The target is a polymerase nucleotidyl transferase domain-containing protein from Rhodopseudomonas palustris.

Target sequence: MLSDPPAVVKPSDALAAHHDRLDAILATFGMTRPRLFGSVARGEDAPGSDLDLLVDAAPGTSLYDFARAEQALERVLGCRVEIVTAGLLAPDVAARIEADLVPLR

Starting nanobody, numbered sequentially along the chain: EVQLVESGGGLVQPGGSLRLSCAASGRTFSNYAMGWFRQAPGQEREFVALITRSGRSADYSDSAKGRFTISRDNAKNTVYLQMNSLKPEDTGVYFCAAQNYDEPDAAYWGQGTQVTVSS

Here is the predicted structure of the unmutated complex.
């Protein structure tokens, strides 16, 4: 074989290797307090899983800014990233999800 | 703006199933994370499920896990909630919600569809 296929990463492993850069990248797009949800938060992620993040976002943060933030994180982590804002969750569910989060630095 | 219309509610016996639909219009549906909430009389609206823009990832409340499945069909601008093994405590008005980029602390809401689980 002349080349390997691109590595299919496990998002939890990628996050462990690179999590120190994520706050700064998100801040560039007006996003703070990243928290995990989905398979990574449950300890159920596999190679090819998405990294799902819940963030606080400044009012008026555009759909374009979310797409750019996801792409920037994908380049660093090597896995797909999807970002959701807290308004789509009830306060009690957000607190429950937050208790399961791995802190991002 | 996003406009959301729920359908598929009704009366069902305990142990039964229903499939809710939420049709979205006004903006490109594939750009929005979506969710389902429910509200029983005299109670606060509570989270049931969410699904990411791509549809590849979902999350559920503890009461929904294992019984409910959220899905989406971006070509039809529709999100679904398949509800199995229904219980009387699932009774309520079910609302579809879409991510609100202009007010990230809020969501766009549908008008709701009634689900009643009773023998």
């Amino acid at each position: 074989m002349l080349s390997d296929p691109p590595a299919v990463v496990k998002p939890s492993d990628a996050l462990a290797a690179h999590h120190d850069r994520l706050d700064a990248i998100l801040a560039t797009f007006g996003m703070t307090r990243p928290r995990l949800f989905g398979s990574v938060a449950r300890g159920e992620d596999a190679p090819g899983s998405d990294l799902d993040l819940l963030v606080d976002a400044a009012p008026g943060t555009s759909l374009y800014d979310f797409a750019r933030a996801e792409q920037a994180l994908e380049r660093v982590l090597g896995c797909r990233v999807e970002i959701v804002t807290a308004g789509l969750l009830a306060p009690d569910v957000a607190a429950r999800i937050e208790a399961d989060l791995v802190p991002l630095r | 703006e996003v406009q959301l219309v729920e359908s598929g509610g009704g009366l069902v016996q305990p142990g039964g199933s229903l499939r809710l639909s939420c049709a979205a219009s006004g903006r490109t549906f594939s750009n929005y994370a979506m969710g389902w909430f429910r509200q029983a009389p005299g109670q606060e609206r509570e989270f049931v499920a969410l699904i990411t823009r791509s549809g590849r990832s979902a999350d559920y409340s503890d009461s929904a896990k294992g019984r409910f499945t959220i899905s989406r069909d971006n070509a039809k601008n529709t999100v679904y909630l398949q509800m199995n093994s229904l219980k009387p405590e699932d009774t309520g008005v079910y609302f579809c919600a879409a991510q609100n980029y202009d007010e990230p602390d809020a969501a766009y809401w549908g008008q709701g569809t009634q689900v009643t689980v009773s023998s």

All structures and outcomes here are computed predictions, and none has been measured in the lab.

## Design 1: G35L/A97S/Q99R

The nanobody's G35 in CDR1 and A97 in CDR3 just graze target L88, while its Q99 sits loosely against target F66, I83, V84, T85 and L88. With G35L/A97S/Q99R, predicted affinity is far lower, and no reliable pose emerges. Leucine and arginine may add more bulk than this mostly nonpolar patch can take.

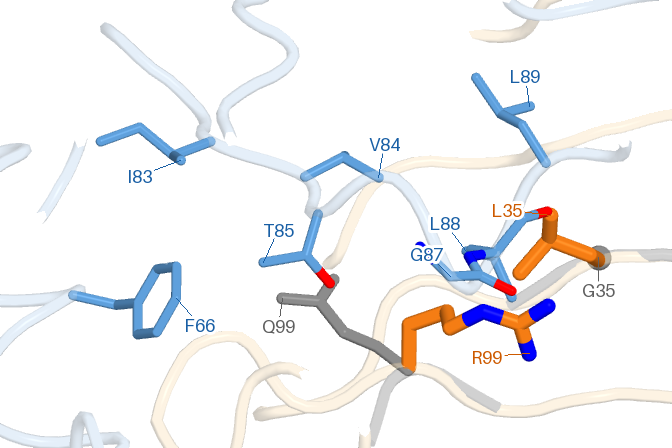
Q99R and G35L laid onto the starting pose near target V84, T85 and L88, with old side chains in gray, new ones in orange and target residues in blue. Here and below, any dashes link polar atoms that lie close in one sampled model; the text goes by what most predictions agree on, which may be fewer bonds.

## Design 2: N31T/T52R/Q99E

Binder N31 in CDR1 rests on target L63, and T52 in CDR2 lies against target F37 and hydrogen-bonds to E82. N31T/T52R/Q99E changes both, along with the loosely fitted Q99. The modelled interaction gets much weaker, with no dependable pose. Arginine could complement E82 in charge, but may be too long for threonine's place.

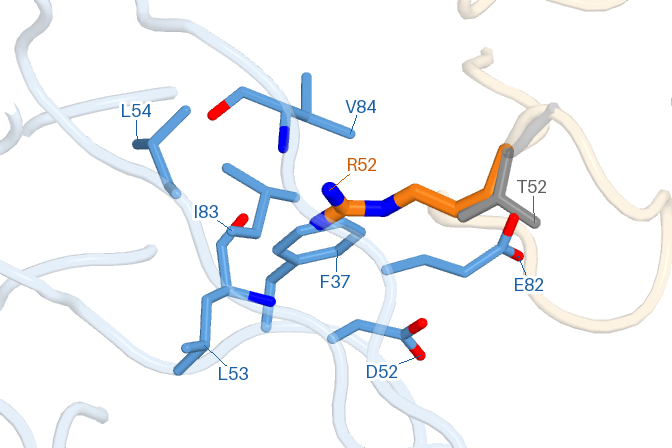
T52R overlaid on the starting pose, near target F37, D52 and E82.

## Design 3: M34Q/G35K/R53Q

M34Q/G35K/R53Q alters two CDR1 residues that brush target L88, plus a CDR2 arginine that forms a salt bridge with target E70. This is expected to be a much weaker binder, and its placement is uncertain. Glutamine cannot keep the charge pair, and lysine beside a leucine is probably a poor match.

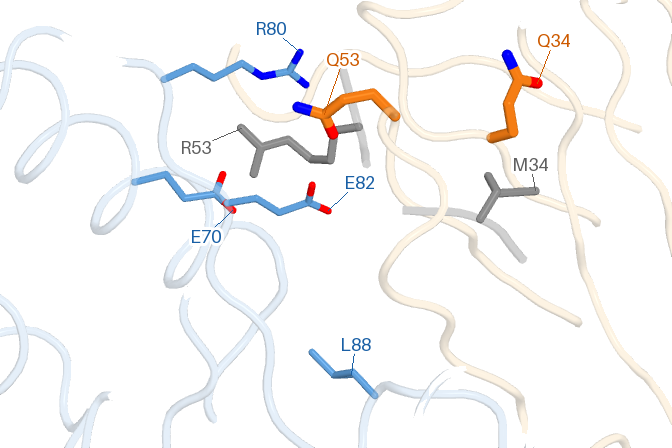
R53Q and M34Q, with target E70, R80, E82 and L88.

## Design 4: S54L/A97K/A107L

In CDR2, S54 hydrogen-bonds to target E82 through both backbone and side chain. In CDR3, A97 and A107 lightly touch target L88, and A107 also G87. Predicted affinity is lower for S54L/A97K/A107L, which has no convincing pose. Losing the serine hydroxyl may matter, as may crowding near L88.

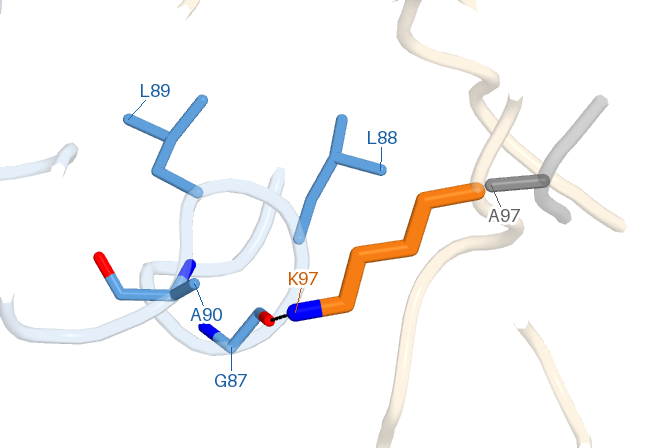
A97K beside target G87, L88, L89 and A90.

## Design 5: N31W/T52R/D102F

N31W/T52R/D102F puts large side chains at the binder's contacts with target L63, with F37 and E82, and with G60, whose backbone hydrogen-bonds to that of D102 in CDR3. The modelled interaction weakens sharply, leaving no trustworthy pose. T52R is shared with design 2, which makes it a suspect, though either new aromatic ring could also interfere.

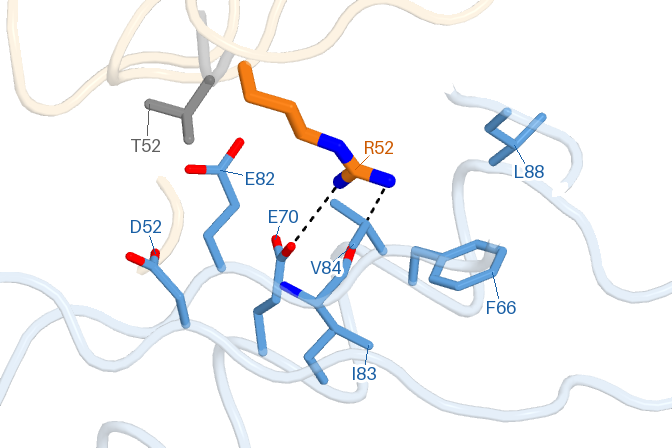
T52R with target D52, E82 and V84 among the surrounding residues.

## Design 6: S57A

S57 in CDR2 hydrogen-bonds to D52 on a target strand, and S57A removes only its hydroxyl. Predicted affinity falls a long way, and the complex can no longer be modelled with confidence. Since nothing else changes, this small polar contact appears to be an important anchor.

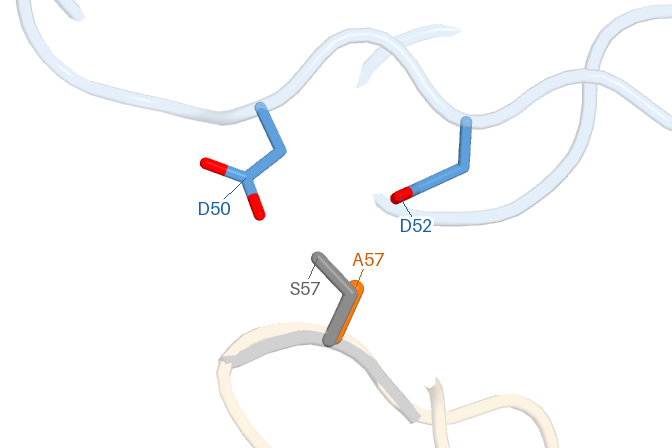
S57A placed on the starting pose, next to target D50 and D52.

## Design 7: R53K

R53K keeps the positive charge of the CDR2 residue that pairs with E70 on a target helix. The result is expected to be a stronger binder and becomes the current lead. Lysine retains the E70 salt bridge and also pairs with target E82. Its compact charged tip probably fits between these glutamates more easily than arginine's broad guanidinium group.

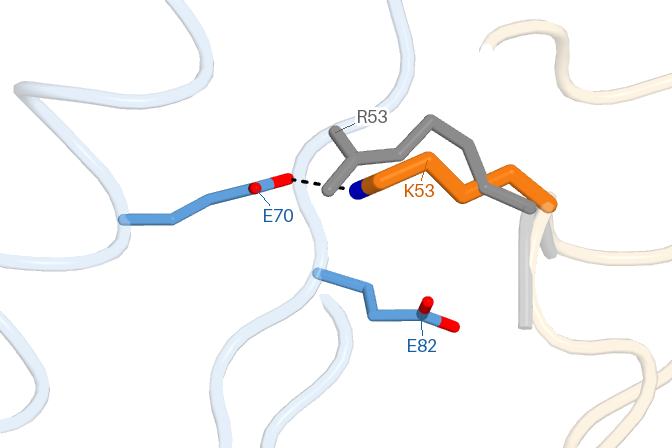
R53K with target E70 and E82.

## Design 8: A58T

A58T enlarges a CDR2 residue that only skims target R42. Predicted affinity is essentially unchanged, so the current lead keeps alanine. Threonine brushes target G38 as well as R42 but makes no firm contact, suggesting a peripheral position with some room to spare.

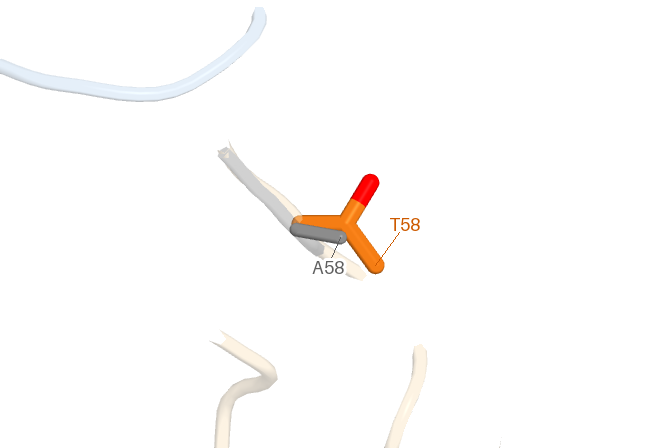
A58T, with no target residue close enough to be drawn.

## Design 9: G35L/Q99T/A107K

G35L/Q99T/A107K changes three binder residues that lie loosely around target L88, with Q99 also bordering the strand from I83 to T85. The modelled interaction gets weaker.

The pose shifts: binder L35 meets target I97, T99 rests on target T85, and K107 finds no steady partner. The framework gains some contacts, but its F47 leaves target L89 and V93, and its F37 leaves target L88. A leucine at 35 may be too large for the original fit.

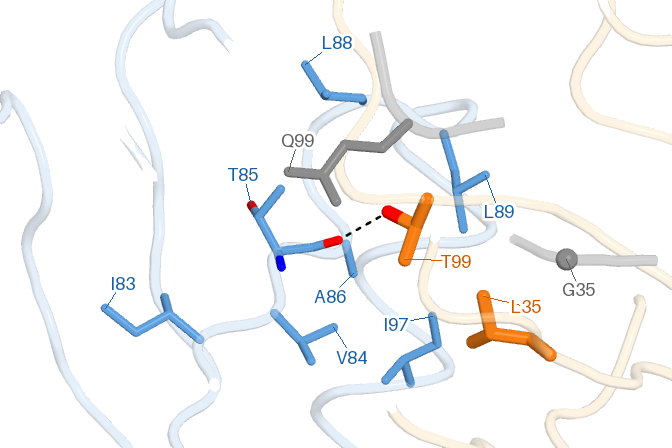
Q99T and G35L, with target T85, L88, L89 and I97 among the residues shown.

## Design 10: N31D/Y32H/K53R

Binder N31 touches target L63, Y32 has no steady target contact, and K53 pairs with target E70 and E82. N31D/Y32H/K53R is expected to be a much weaker binder than the current lead.

D31 still meets L63 and H32 remains unengaged. Arginine keeps only the E70 bridge, and binder T52 loses its packing against target F37. Undoing design 7 probably explains part of the drop, and an acid against a leucine may add to it.

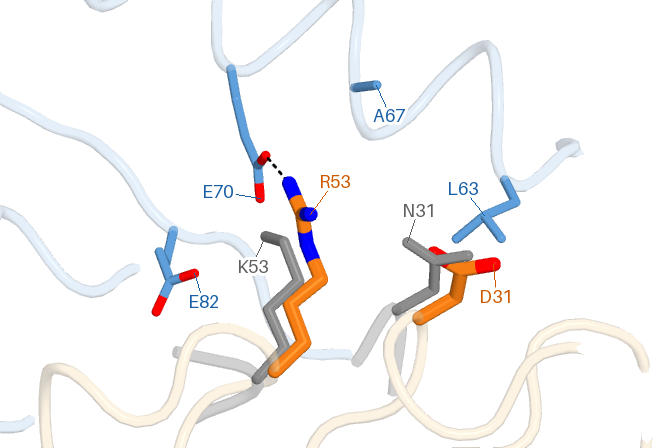
K53R and N31D, with target L63, A67, E70 and E82.

## Design 11: L50A/T52I/D59R

L50A/T52I/D59R reworks CDR2. In the current lead, L50 lies against target F37 and L88, T52 meets target F37 and E82, and D59 forms salt bridges with target R42 and R96 and a hydrogen bond to the G38 backbone. Predicted affinity is far lower, without a credible pose. Each replacement has a plausible cost: less nonpolar surface, no hydroxyl for E82, and a positive charge facing arginines.

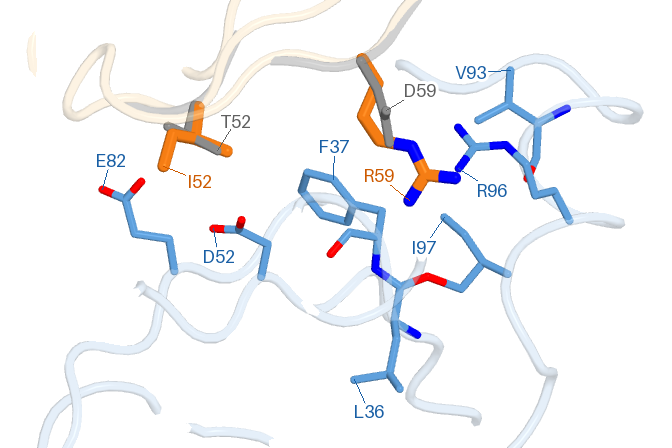
D59R and T52I superimposed on the lead's pose, near target F37, E82 and R96.

## Design 12: N31L/T52K/N100D

N31L/T52K/N100D changes the binder's contact with target L63, the threonine that bonds to target E82, and a CDR3 residue that grazes target T85. The modelled interaction is much weaker and the pose unresolved. Arginine, isoleucine and now lysine at 52 have all accompanied large losses, hinting that a small hydroxyl-bearing residue suits this spot, though none is tested alone.

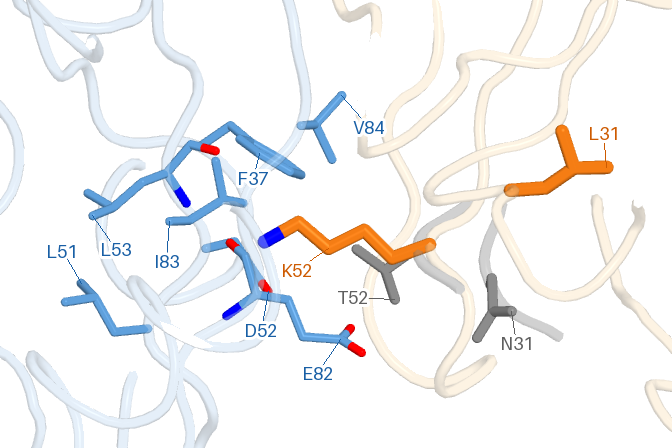
T52K and N31L set onto the lead's pose, with target F37, D52 and E82 nearby.

## Design 13: N31A/K53R/Q99E

N31A/K53R/Q99E trims the side chain on target L63, swaps the lysine between target E70 and E82, and puts an acid at the loose contact near target T85. Predicted affinity drops steeply, and no pose is well supported. Arginine at 53 is already known to be less favored, but the starting design docks with it, so the other replacements probably contribute.

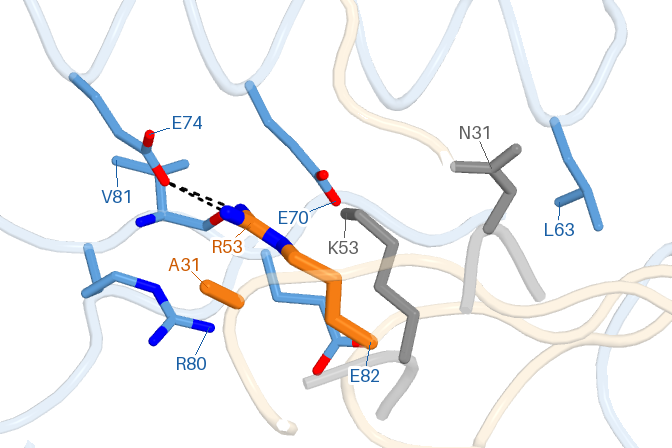
K53R and N31A, with target L63, E70, R80 and E82.

## Design 14: S57A

S57A again removes the hydroxyl that bonds to target D52, this time with lysine at binder position 53. It is expected to be a far weaker binder. Alanine stays in faint contact with D52 but cannot hydrogen-bond through its side chain. The same result in two backgrounds strengthens the case for serine.

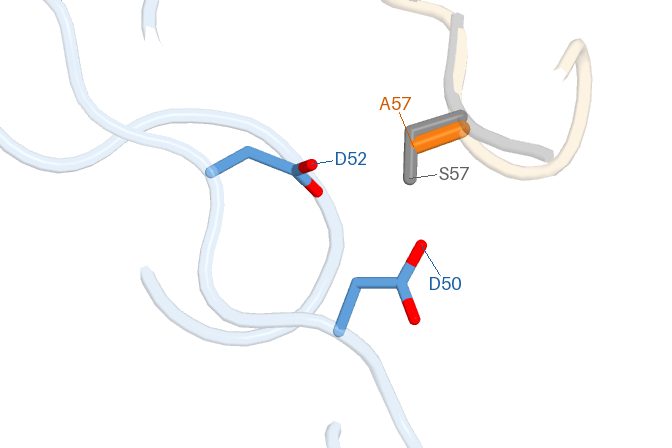
S57A beside target D50 and D52.

## Design 15: G35A/Y101F/P104V

Binder G35 scarcely reaches target L88. In CDR3, Y101 lies on target L63 and F66, while P104 rests on target A57 and T85 and makes a backbone hydrogen bond with G87. With G35A/Y101F/P104V the modelled interaction gets stronger, and all three replacements pass into the current lead.

A35 now packs against L88, as does binder A107, while framework F37 loses that contact. F101 keeps L63 and F66, and V104 meets target A57 and T61, giving up proline's T85 and G87 contacts. Binder K53 gains a backbone hydrogen bond to target E82, though E44 approaches the like-charged target D92. A methyl at 35 may fill space where leucine and lysine are too big, but the credit cannot be divided among the three.

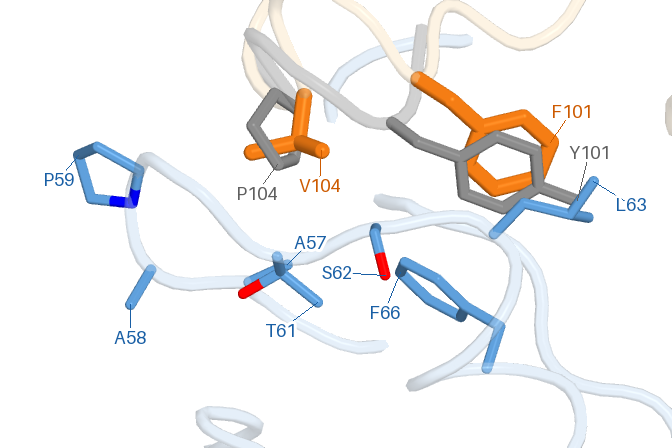
P104V and Y101F, with target A57, T61, L63 and F66.

## Design 16: L50M/K53I/S54D

In CDR2, L50 presses on target F37, K53 pairs with target E70, and both K53 and S54 hydrogen-bond to target E82. Predicted affinity for L50M/K53I/S54D is far lower, and the docking is uncertain. Removing a positive charge and adding a negative one beside these glutamates probably turns attraction into repulsion.

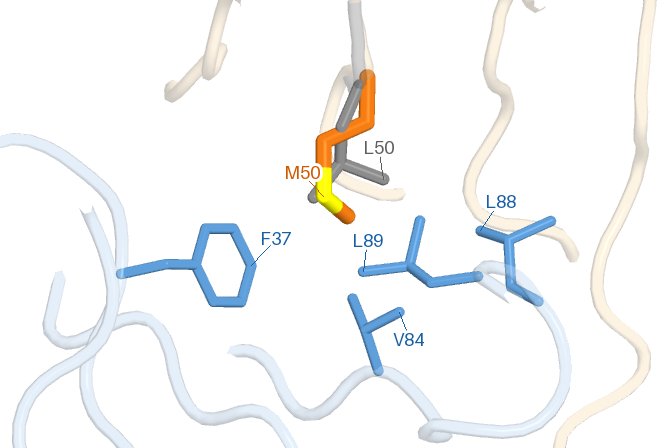
L50M laid onto the lead's pose, near target F37, V84, L88 and L89.

## Design 17: N31L/Y32R/Q99E

N31L/Y32R/Q99E changes the binder residue on target L63, its unengaged neighbor, and the glutamine sitting loosely by target I83 to T85. This is expected to be a stronger binder, and it takes over as the current lead.

L31 offers L63 a nonpolar partner, while R32 has no steady target contact. E99 settles against target V84, T85 and L88 and hydrogen-bonds to the T85 backbone. Binder V104 also gains a backbone hydrogen bond to T85, although K53 loses its backbone bond to target E82 and R56 its salt bridge there.

The closer fit around T85 may explain the gain. Yet Q99E appears in designs 2 and 13, and N31L in design 12, all with much lower predicted affinity, so their value seems to depend on the residues around them.

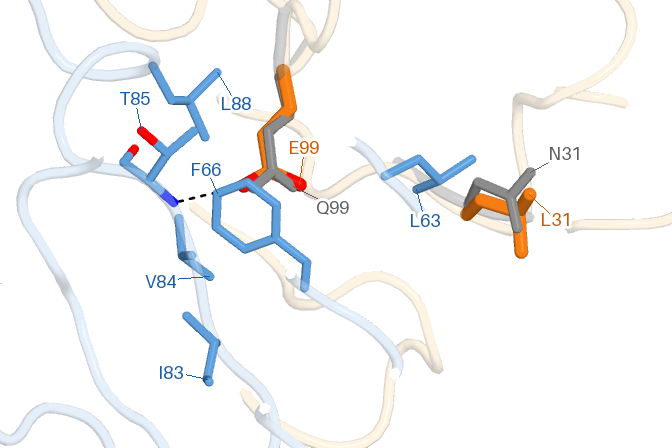
Q99E and N31L, with target L63, V84, T85 and L88.

## Design 18: F101L

F101L puts a smaller, aliphatic side chain on the helical patch formed by target L63 and F66. The modelled interaction gets weaker, and phenylalanine stays. Leucine touches the same residues, so the contacts alone do not explain the loss. A flat ring, whether tyrosine's or phenylalanine's, may cover this surface better.

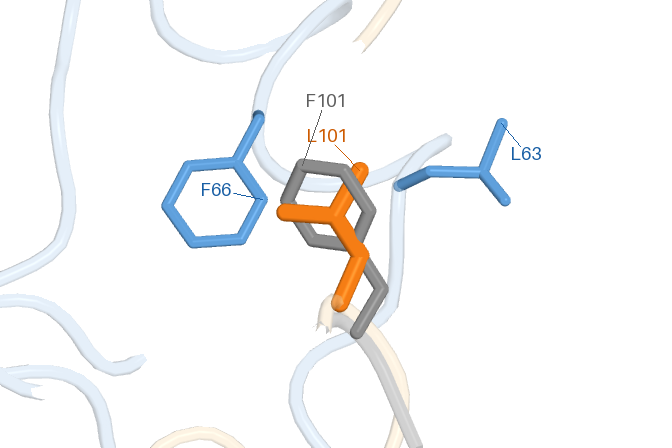
F101L against target L63 and F66.

## Design 19: L50F/S54D/D105S

Binder L50 sits against target F37, S54 hydrogen-bonds to target E82, and D105 in CDR3 grazes target G87. L50F/S54D/D105S has much lower predicted affinity and no reliable pose. As in design 16, aspartate at 54 would face an acid, and the larger ring at 50 may also crowd the target.

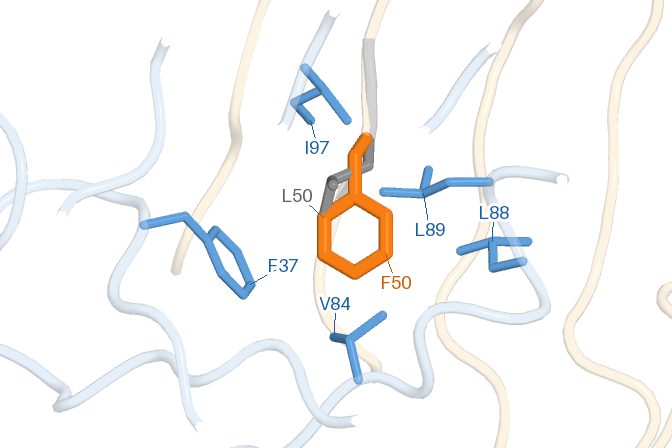
L50F overlaid on the lead's pose, near target F37, L88, L89 and I97.

## What this target wants

Design 17 is the best overall, carrying N31L/Y32R/G35A/R53K/Q99E/Y101F/P104V. It is expected to be a far stronger binder than the starting nanobody, and its interface is modelled with confidence.

Final sequence: EVQLVESGGGLVQPGGSLRLSCAASGRTFSLRAMAWFRQAPGQEREFVALITKSGRSADYSDSAKGRFTISRDNAKNTVYLQMNSLKPEDTGVYFCAAENFDEVDAAYWGQGTQVTVSS

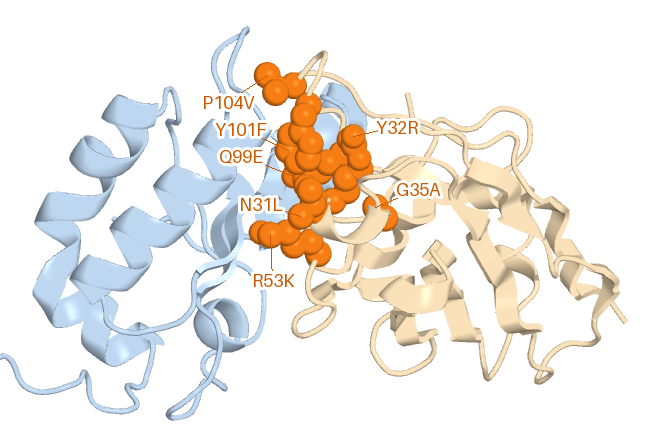
The whole final complex, with the target in pale blue, the binder in pale orange and side chains that differ from the start as orange spheres.

At the target's acidic patch, the predictions favor small hydrogen-bond donors and positive charges in CDR2. Binder S57 serves target D52, T52 and S54 serve E82, K53 pairs with E70, and R56 pairs with D50. Serine at 57 and lysine over arginine at 53 are each supported by single replacements.

On the nonpolar surface, they favor a close fit. Binder position 101 prefers an aromatic ring on target L63 and F66, with L31 alongside. Small alanines at 33, 35 and 107 meet target V84 and L88, L50 covers target F37, and the framework's F37 and F47 lie on the helix bearing target L89 and V93. Binder E99 and V104 hydrogen-bond to target T85, though both arrive with other replacements and are not tested alone.

The predictions argue against losing the hydroxyl at binder position 57 or the ring at 101. Less directly, since these changes come in combinations, they also disfavor bulky residues at 35 and 52, an acid or leucine at 54, an uncharged residue at 53, and any of the tested substitutes for leucine at 50.